The target is a helix-turn-helix motif-containing protein from Leuconostoc, or possibly one domain of it.

Target sequence: MEIVNRVQHYRKQANLTQEKLAQLAHVSRKTINSLEHGHYTPSLLLALQISKILNLDINVIFSIKE

The binding site spans several helices and their connecting loops. The binder is an antibody Fv, numbered sequentially along each chain.

Starting design: VH: EVQLVQSGAEVKKPGSSVKVSCKASGGSFSDSVFSWVRQAPGQGLEWMGGIYLIIDLANYAQKFQGRVTITADESTSTAYMELSSLRSEDTAVYYCARQALWYTENNEDSWGQGTLVTVSS VL: NFMLTQPHSVSESPGKTVTISCTRSSGSIISLGVYWYQQRPGSAPTTVIYRGTNRPSGVPDRFSGSIDSSSNSASLTISGLKTEDEADYYCQSRGEAPATFVFGGGTKLTVL

Structure prediction before any mutation:
Amino acid sequence: MEIVNRVQHYRKQANLTQEKLAQLAHVSRKTINSLEHGHYTPSLLLALQISKILNLDINVIFSIKE
Amino acid sequence: EVQLVQSGAEVKKPGSSVKVSCKASGGSFSDSVFSWVRQAPGQGLEWMGGIYLIIDLANYAQKFQGRVTITADESTSTAYMELSSLRSEDTAVYYCARQALWYTENNEDSWGQGTLVTVSS
Amino acid sequence: NFMLTQPHSVSESPGKTVTISCTRSSGSIISLGVYWYQQRPGSAPTTVIYRGTNRPSGVPDRFSGSIDSSSNSASLTISGLKTEDEADYYCQSRGEAPATFVFGGGTKLTVL
């Protein structure tokens, strides 16, 4: 069971760089890059922050793959 | 309760510009999306564009691209819409509308009262 | 770009139930959401449903929203119709980018 996400898709639709999304979410760009490549499972706080920044329900961006 | 108060009605000549203001009170100004929506006489609602302050993004309907500019001033909690190169077809009521990012009893969606812009020679 | 399609008009008798549909042409209506607005003649619109199914404070519970993901559509249902419900109703949905929206063409509700 793992978390999959569409952060890269919706970040690009919002015209945000990884650097800018990281700044807004108060994390490093490396964290955003790792998350987008599936190498990092975000905390609930980070997932909620990203969802707010992208203005989408968290379940639109993040889901569980069984 | 979030309230939006718009600037007053305007009469404009073709070829000129109009800038309508929308002052918000209550709620969180920065944690919202503001849209500008117009309604010509006897017609439906037409989305013109919007601004999302958290990411400093303004987007516009293709029909208005190049003629409309939407801005906001966080220090005064005021959103603005400027429409240039006015034509008689731009005669309409212009509304601002606010959608909350997070909903609470004191932070819900709201609409301005509307601003009539009349374009006539 | 996408379109939202609504019936042009609907009518029903006081006390009855009416449903107004809103079909999105492309992109997921359940993912990108839907809002419903009521506009009485001479007045600014008011929000009656936000984010698919939620009612703002002050909106009667006889107003309800639903989403059908298989047909990529949303519905506004008004039960116990009152003459004061006679108005134009608009759906709105978000584009893929934030701060991008489209309105449906509107539905005129007549209460006979």

The structures and binding effects described here are computed predictions, and none comes from an experiment. Each trial is compared with the baseline, the best design so far.

## Trial 1: Heavy-chain W102E

Q: Heavy-chain Trp102, in CDR-H3, rests against target Lys52. What does W102E do?

A: It gives a much poorer predicted binder, with no reliable pose. Glutamate could in principle pair with lysine, but the broad tryptophan ring probably matters more here.

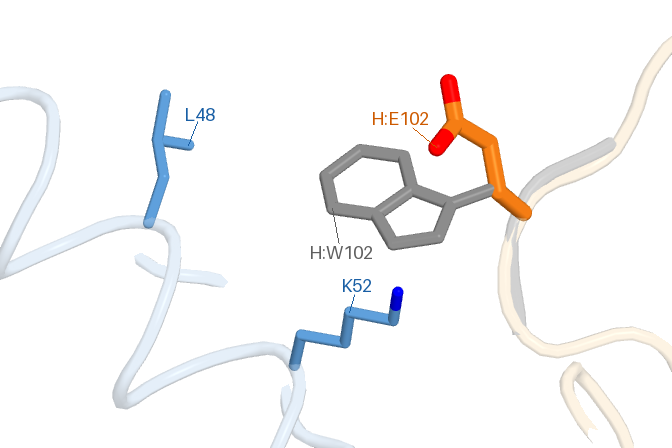
Heavy-chain W102E overlaid on the baseline pose, with the old side chain gray, the new one orange, and target Leu48 and Lys52 blue. The close-ups each come from a single predicted structure, whose polar contacts are dashed; the description keeps to bonds found in a majority of the models.

## Trial 2: Light-chain R94H

Q: Light-chain Arg94, in CDR-L3, hydrogen-bonds to the target backbone at Leu54 and Asn55 and touches Leu56. How does R94H fare?

A: The variant is a far poorer predicted binder and cannot be placed confidently. Histidine likely lacks the reach and hydrogen-bond donors to replace arginine.

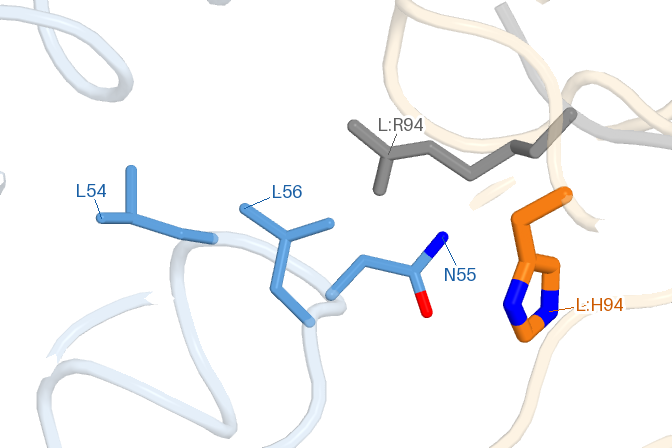
Light-chain R94H beside target Leu54, Asn55 and Leu56.

## Trial 3: Heavy-chain Y52P, light-chain S31I/E96N

Q: Heavy-chain Tyr52, in CDR-H2, hydrogen-bonds to the target backbone at Lys52 and Ile53. Light-chain Ser31 touches target Val60, while light-chain Glu96 hydrogen-bonds to target His9 and meets Gln13. What if all three change?

A: A much poorer predicted binder results, its pose unresolved. Proline may distort CDR-H2, but the three effects cannot be separated.

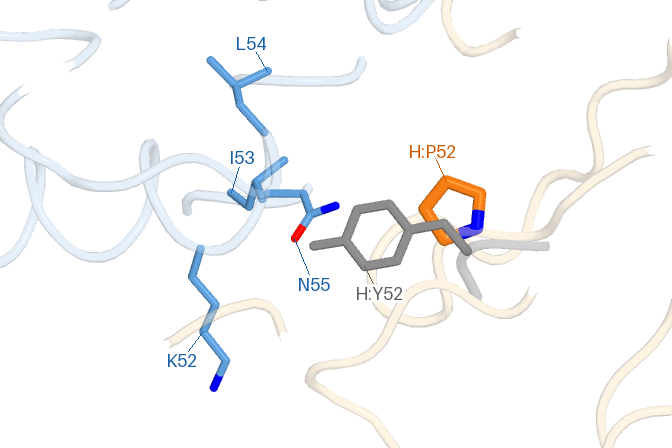
Heavy-chain Y52P beside target Lys52 through Asn55.

## Trial 4: Heavy-chain L57V/L101E, light-chain R94Y

Q: Heavy-chain Leu57 and Leu101 touch target Ala14 and Asn55, respectively. What happens when they change along with the backbone-binding light-chain Arg94?

A: This is a poorer predicted binder, without a dependable pose. Losing arginine's hydrogen bonds is one plausible contributor.

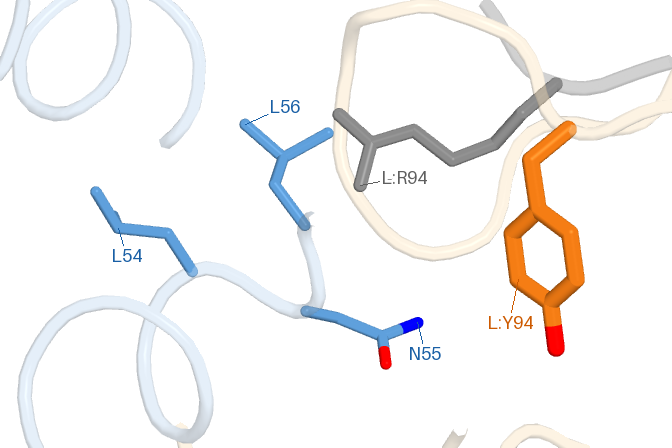
Light-chain R94Y near target Leu54, Asn55 and Leu56.

## Trial 5: Heavy-chain W102H, light-chain A97K

Q: Heavy-chain Trp102 lies against target Lys52, and light-chain Ala97 grazes target Gln13. How do histidine and lysine compare?

A: Together they make a far poorer predicted binder of uncertain placement. The smaller ring may cover too little surface, though the lysine could also matter.

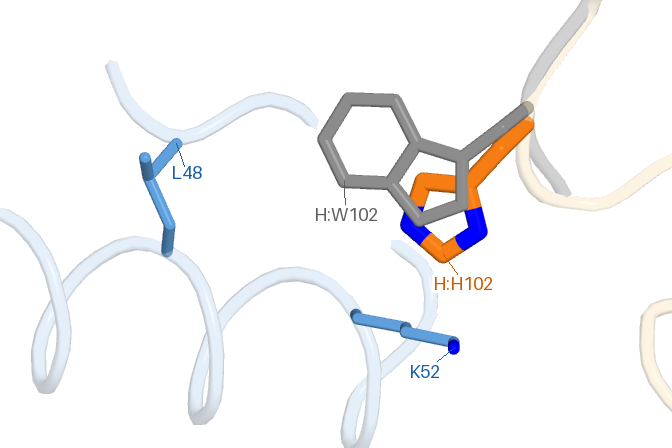
Heavy-chain W102H overlaid on the baseline pose, with target Leu48 and Lys52.

## Trial 6: Heavy-chain I55Y/L57R/W102Q

Q: Heavy-chain Ile55, Leu57 and Trp102 meet target Leu16, Ala14 and Lys52, respectively. What do more polar side chains do here?

A: They yield a poorer predicted binder with no trustworthy pose. Disrupted hydrophobic packing is a reasonable guess, but no single substitution can be blamed.

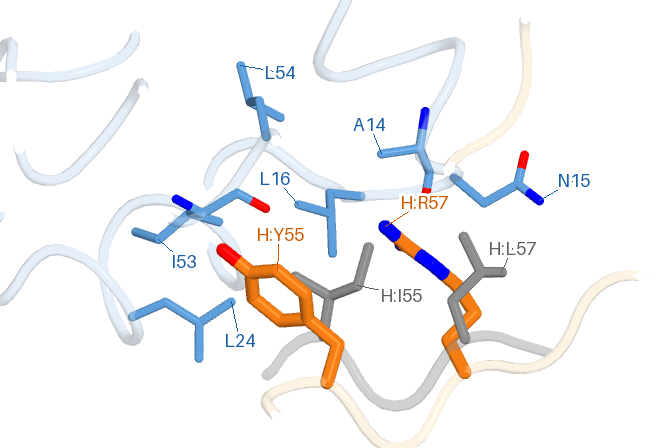
Heavy-chain I55Y/L57R overlaid on the baseline pose, near target Ala14, Leu16 and Leu24.

## Trial 7: Light-chain R94F

Q: Besides bonding to the target backbone, light-chain Arg94 leans on target Leu56. How does phenylalanine serve there?

A: R94F is a much poorer predicted binder, and its contacts are uncertain. The ring might suit a leucine neighbor, but it cannot donate arginine's hydrogen bonds, which likely explains the loss.

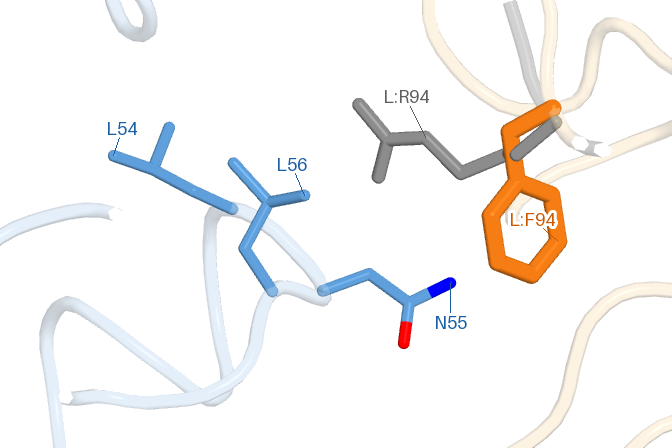
Light-chain R94F overlaid on the baseline pose, with target Leu54 through Leu56.

## Trial 8: Heavy-chain W102L, light-chain A97P

Q: Leucine replaces heavy-chain Trp102 against target Lys52, and proline replaces light-chain Ala97 at the edge of target Gln13. What follows?

A: The pair gives a far poorer predicted binder, lacking a credible pose. Hydrophobicity alone may not replace tryptophan, and proline might also strain CDR-L3.

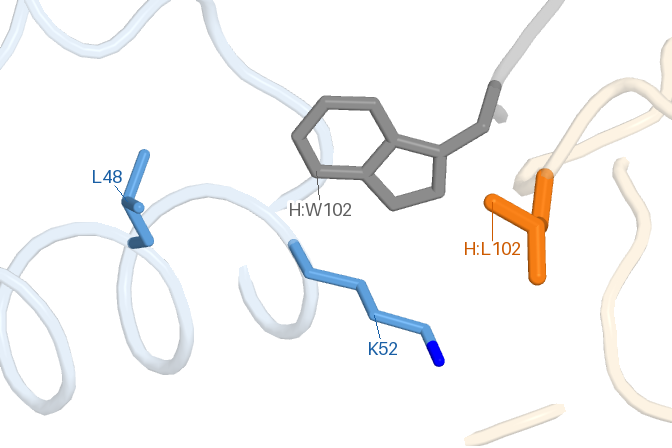
Heavy-chain W102L beside target Leu48 and Lys52.

## Trial 9: Heavy-chain D31Q, light-chain R94S/E96N

Q: Heavy-chain Asp31, in CDR-H1, forms a salt bridge with target Lys52. Light-chain Arg94 bonds to the target backbone, and light-chain Glu96 to target His9. What if all become neutral?

A: The design becomes a much poorer predicted binder with no settled pose. Several polar links probably disappear together.

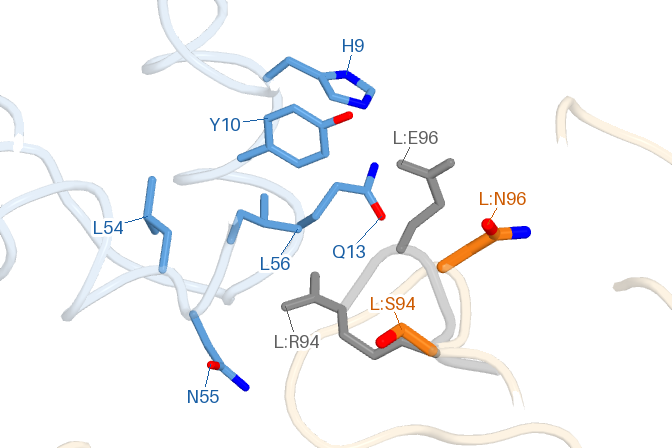
Light-chain R94S/E96N overlaid on the baseline pose, near target His9, Gln13, Leu54 and Asn55.

## Trial 10: Heavy-chain L101F

Q: Heavy-chain Leu101, in CDR-H3, sits against target Asn55. What does L101F change?

A: It produces a much better predicted binder, which becomes the baseline. Phe101 still meets target Asn55, while heavy-chain Tyr52 loses its hydrogen bond to target Ile53. A flat ring may fit the asparagine more snugly, but the contacts do not explain so large a gain.

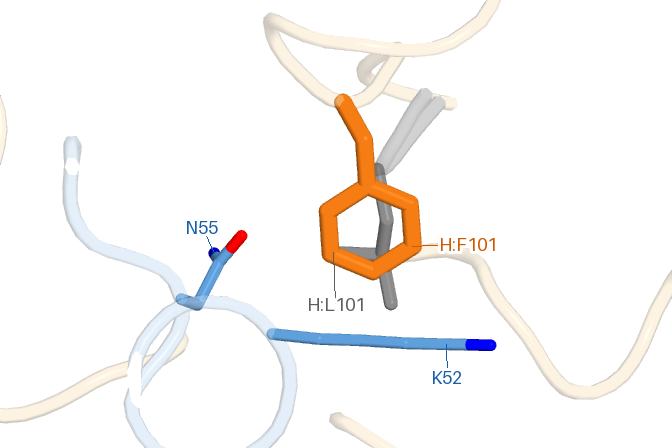
Heavy-chain L101F beside target Lys52 and Asn55.

## Trial 11: Heavy-chain Y52H

Q: Heavy-chain Tyr52 now bonds to the target backbone at Lys52 and touches Asn55. How does Y52H fare?

A: It is a far poorer predicted binder and cannot be positioned reliably. In this setting, the shorter histidine may fail to maintain tyrosine's contacts.

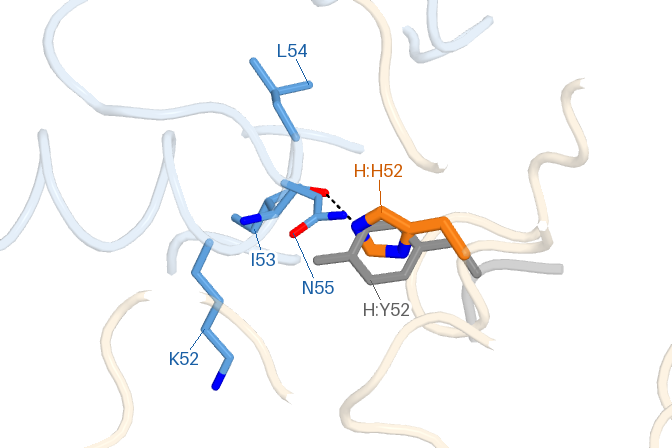
Heavy-chain Y52H near target Lys52 through Asn55.

## Trial 12: Heavy-chain F101L, light-chain G33Y

Q: Heavy-chain Phe101, against target Asn55, returns to leucine. Light-chain Gly33, in CDR-L1, has no consistent target contact and becomes tyrosine. What is the net effect?

A: The result is a better predicted binder, and both substitutions carry forward. Leu101 touches target Lys52 and Asn55. Tyr33 lies along target Asn55, Leu56 and Asp57, hydrogen-bonding to the backbone at Leu56 and Asp57.

Elsewhere, heavy-chain Tyr52 regains its bond to target Ile53, heavy-chain Ile55 loses touch with that residue, and light-chain Glu96 releases target His9 and Gln13. Only G33Y now separates the baseline from the start, so the gain over the start belongs to tyrosine, probably through its hold on this target loop.

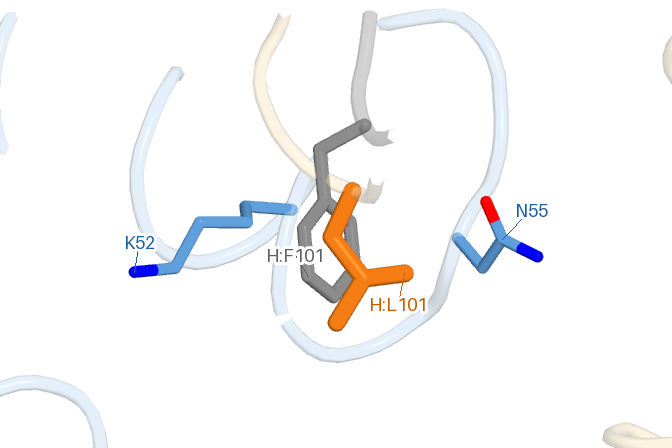
Heavy-chain F101L beside target Lys52 and Asn55, with the old binder overlaid on the new pose.

## Trial 13: Light-chain R94L/E96Q

Q: Light-chain Arg94 still bonds to the target backbone at Leu54 and Asn55, while light-chain Glu96 only brushes target Gln13. What does R94L/E96Q do?

A: It makes a much poorer predicted binder. Leu94 scarcely reaches target Asn55, and Gln96 stays marginal, so the missing backbone bonds are the likelier cause.

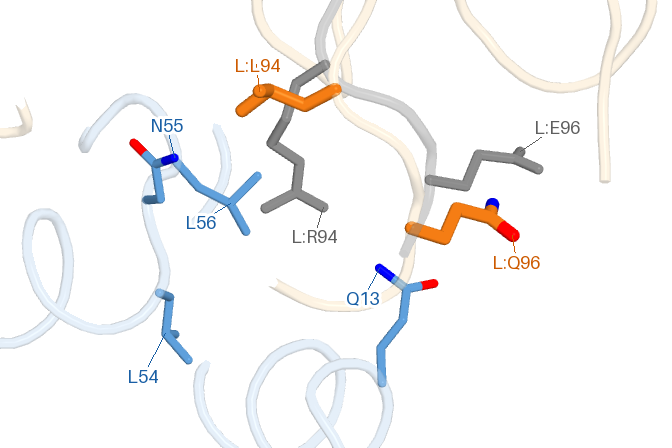
Light-chain R94L/E96Q with target Gln13 and Leu54 through Leu56.

## Trial 14: Heavy-chain W102L, light-chain I30G/T100A

Q: Heavy-chain Trp102 now rests on target Leu48. Light-chain Ile30 skims target Val60, and light-chain Thr100 makes no lasting contact. What if all three shrink?

A: A far poorer predicted binder emerges. Leu102 meets target Lys52 instead, Gly30 and Ala100 remain peripheral, and light-chain Tyr33 loses its bond to target Leu56. Removing tryptophan's bulk is a plausible cause, though it is not isolated here.

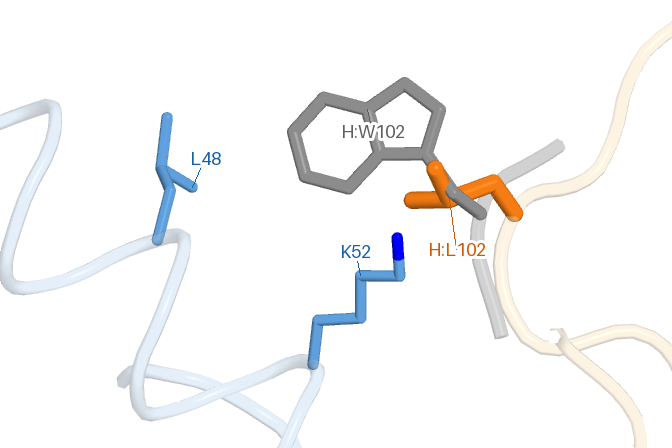
Heavy-chain W102L near target Leu48 and Lys52.

## Trial 15: Heavy-chain Y52H, light-chain I30G/L32F

Q: Heavy-chain Tyr52 bonds to the target backbone at Lys52 and Ile53. Light-chain Ile30 and Leu32 graze target Val60 and Leu56, respectively. How does changing all three turn out?

A: The combination is a better predicted binder and becomes the baseline. Phe32 nestles against target Tyr10 and Leu56, His52 keeps only the bond to target Ile53, and Gly30 remains marginal. Light-chain Glu96 recovers target His9 and Gln13, heavy-chain Leu57 regains target Ala14, and heavy-chain Leu101 leaves target Lys52.

Since Y52H alone is harmful in trial 11, the new aromatic packing may be compensating, or the changed surroundings may accommodate histidine. No substitution can take sole credit.

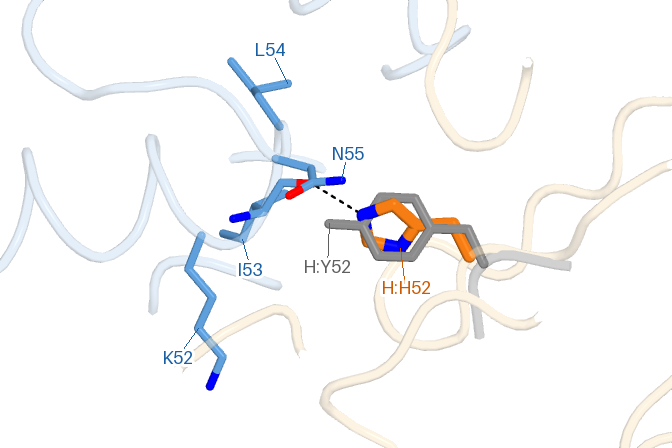
Heavy-chain Y52H beside target Lys52 through Asn55.

## What the target wants

The best design overall comes from trial 15 and carries heavy-chain Y52H and light-chain I30G/L32F/G33Y. It is a much better predicted binder than the start, with a confidently modelled interface.

Final design: VH: EVQLVQSGAEVKKPGSSVKVSCKASGGSFSDSVFSWVRQAPGQGLEWMGGIHLIIDLANYAQKFQGRVTITADESTSTAYMELSSLRSEDTAVYYCARQALWYTENNEDSWGQGTLVTVSS VL: NFMLTQPHSVSESPGKTVTISCTRSSGSIGSFYVYWYQQRPGSAPTTVIYRGTNRPSGVPDRFSGSIDSSSNSASLTISGLKTEDEADYYCQSRGEAPATFVFGGGTKLTVL

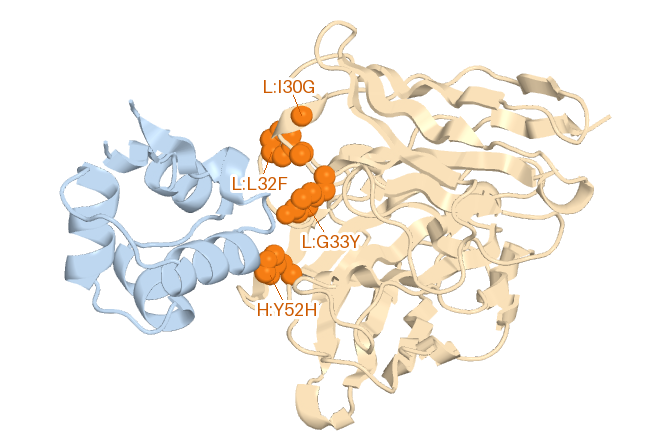
The final complex, with the target pale blue, the binder pale orange, and side chains that differ from the start as orange spheres.

The predictions favor a firm hold on the target stretch from Leu54 to Asp57. Light-chain Arg94 and Tyr33 supply backbone hydrogen bonds, light-chain Arg51 bonds to target Asn55, and light-chain Phe32 adds aromatic packing.

On the heavy chain, they favor a large ring at Trp102, against target Leu48 and Lys52. The best design also keeps acidic heavy-chain Asp31 opposite that lysine, and hydrophobic heavy-chain Ile54, Ile55 and Leu57 over target Leu24, Leu16 and Ala14. Heavy-chain position 101 accepts leucine and prefers phenylalanine in the starting background, although that ring is untested alongside light-chain Tyr33.

The predictions argue most consistently against replacing light-chain Arg94 or heavy-chain Trp102, since every variant that does so is a poorer predicted binder. They also counsel caution at heavy-chain position 52, where histidine is favored only in company with other substitutions.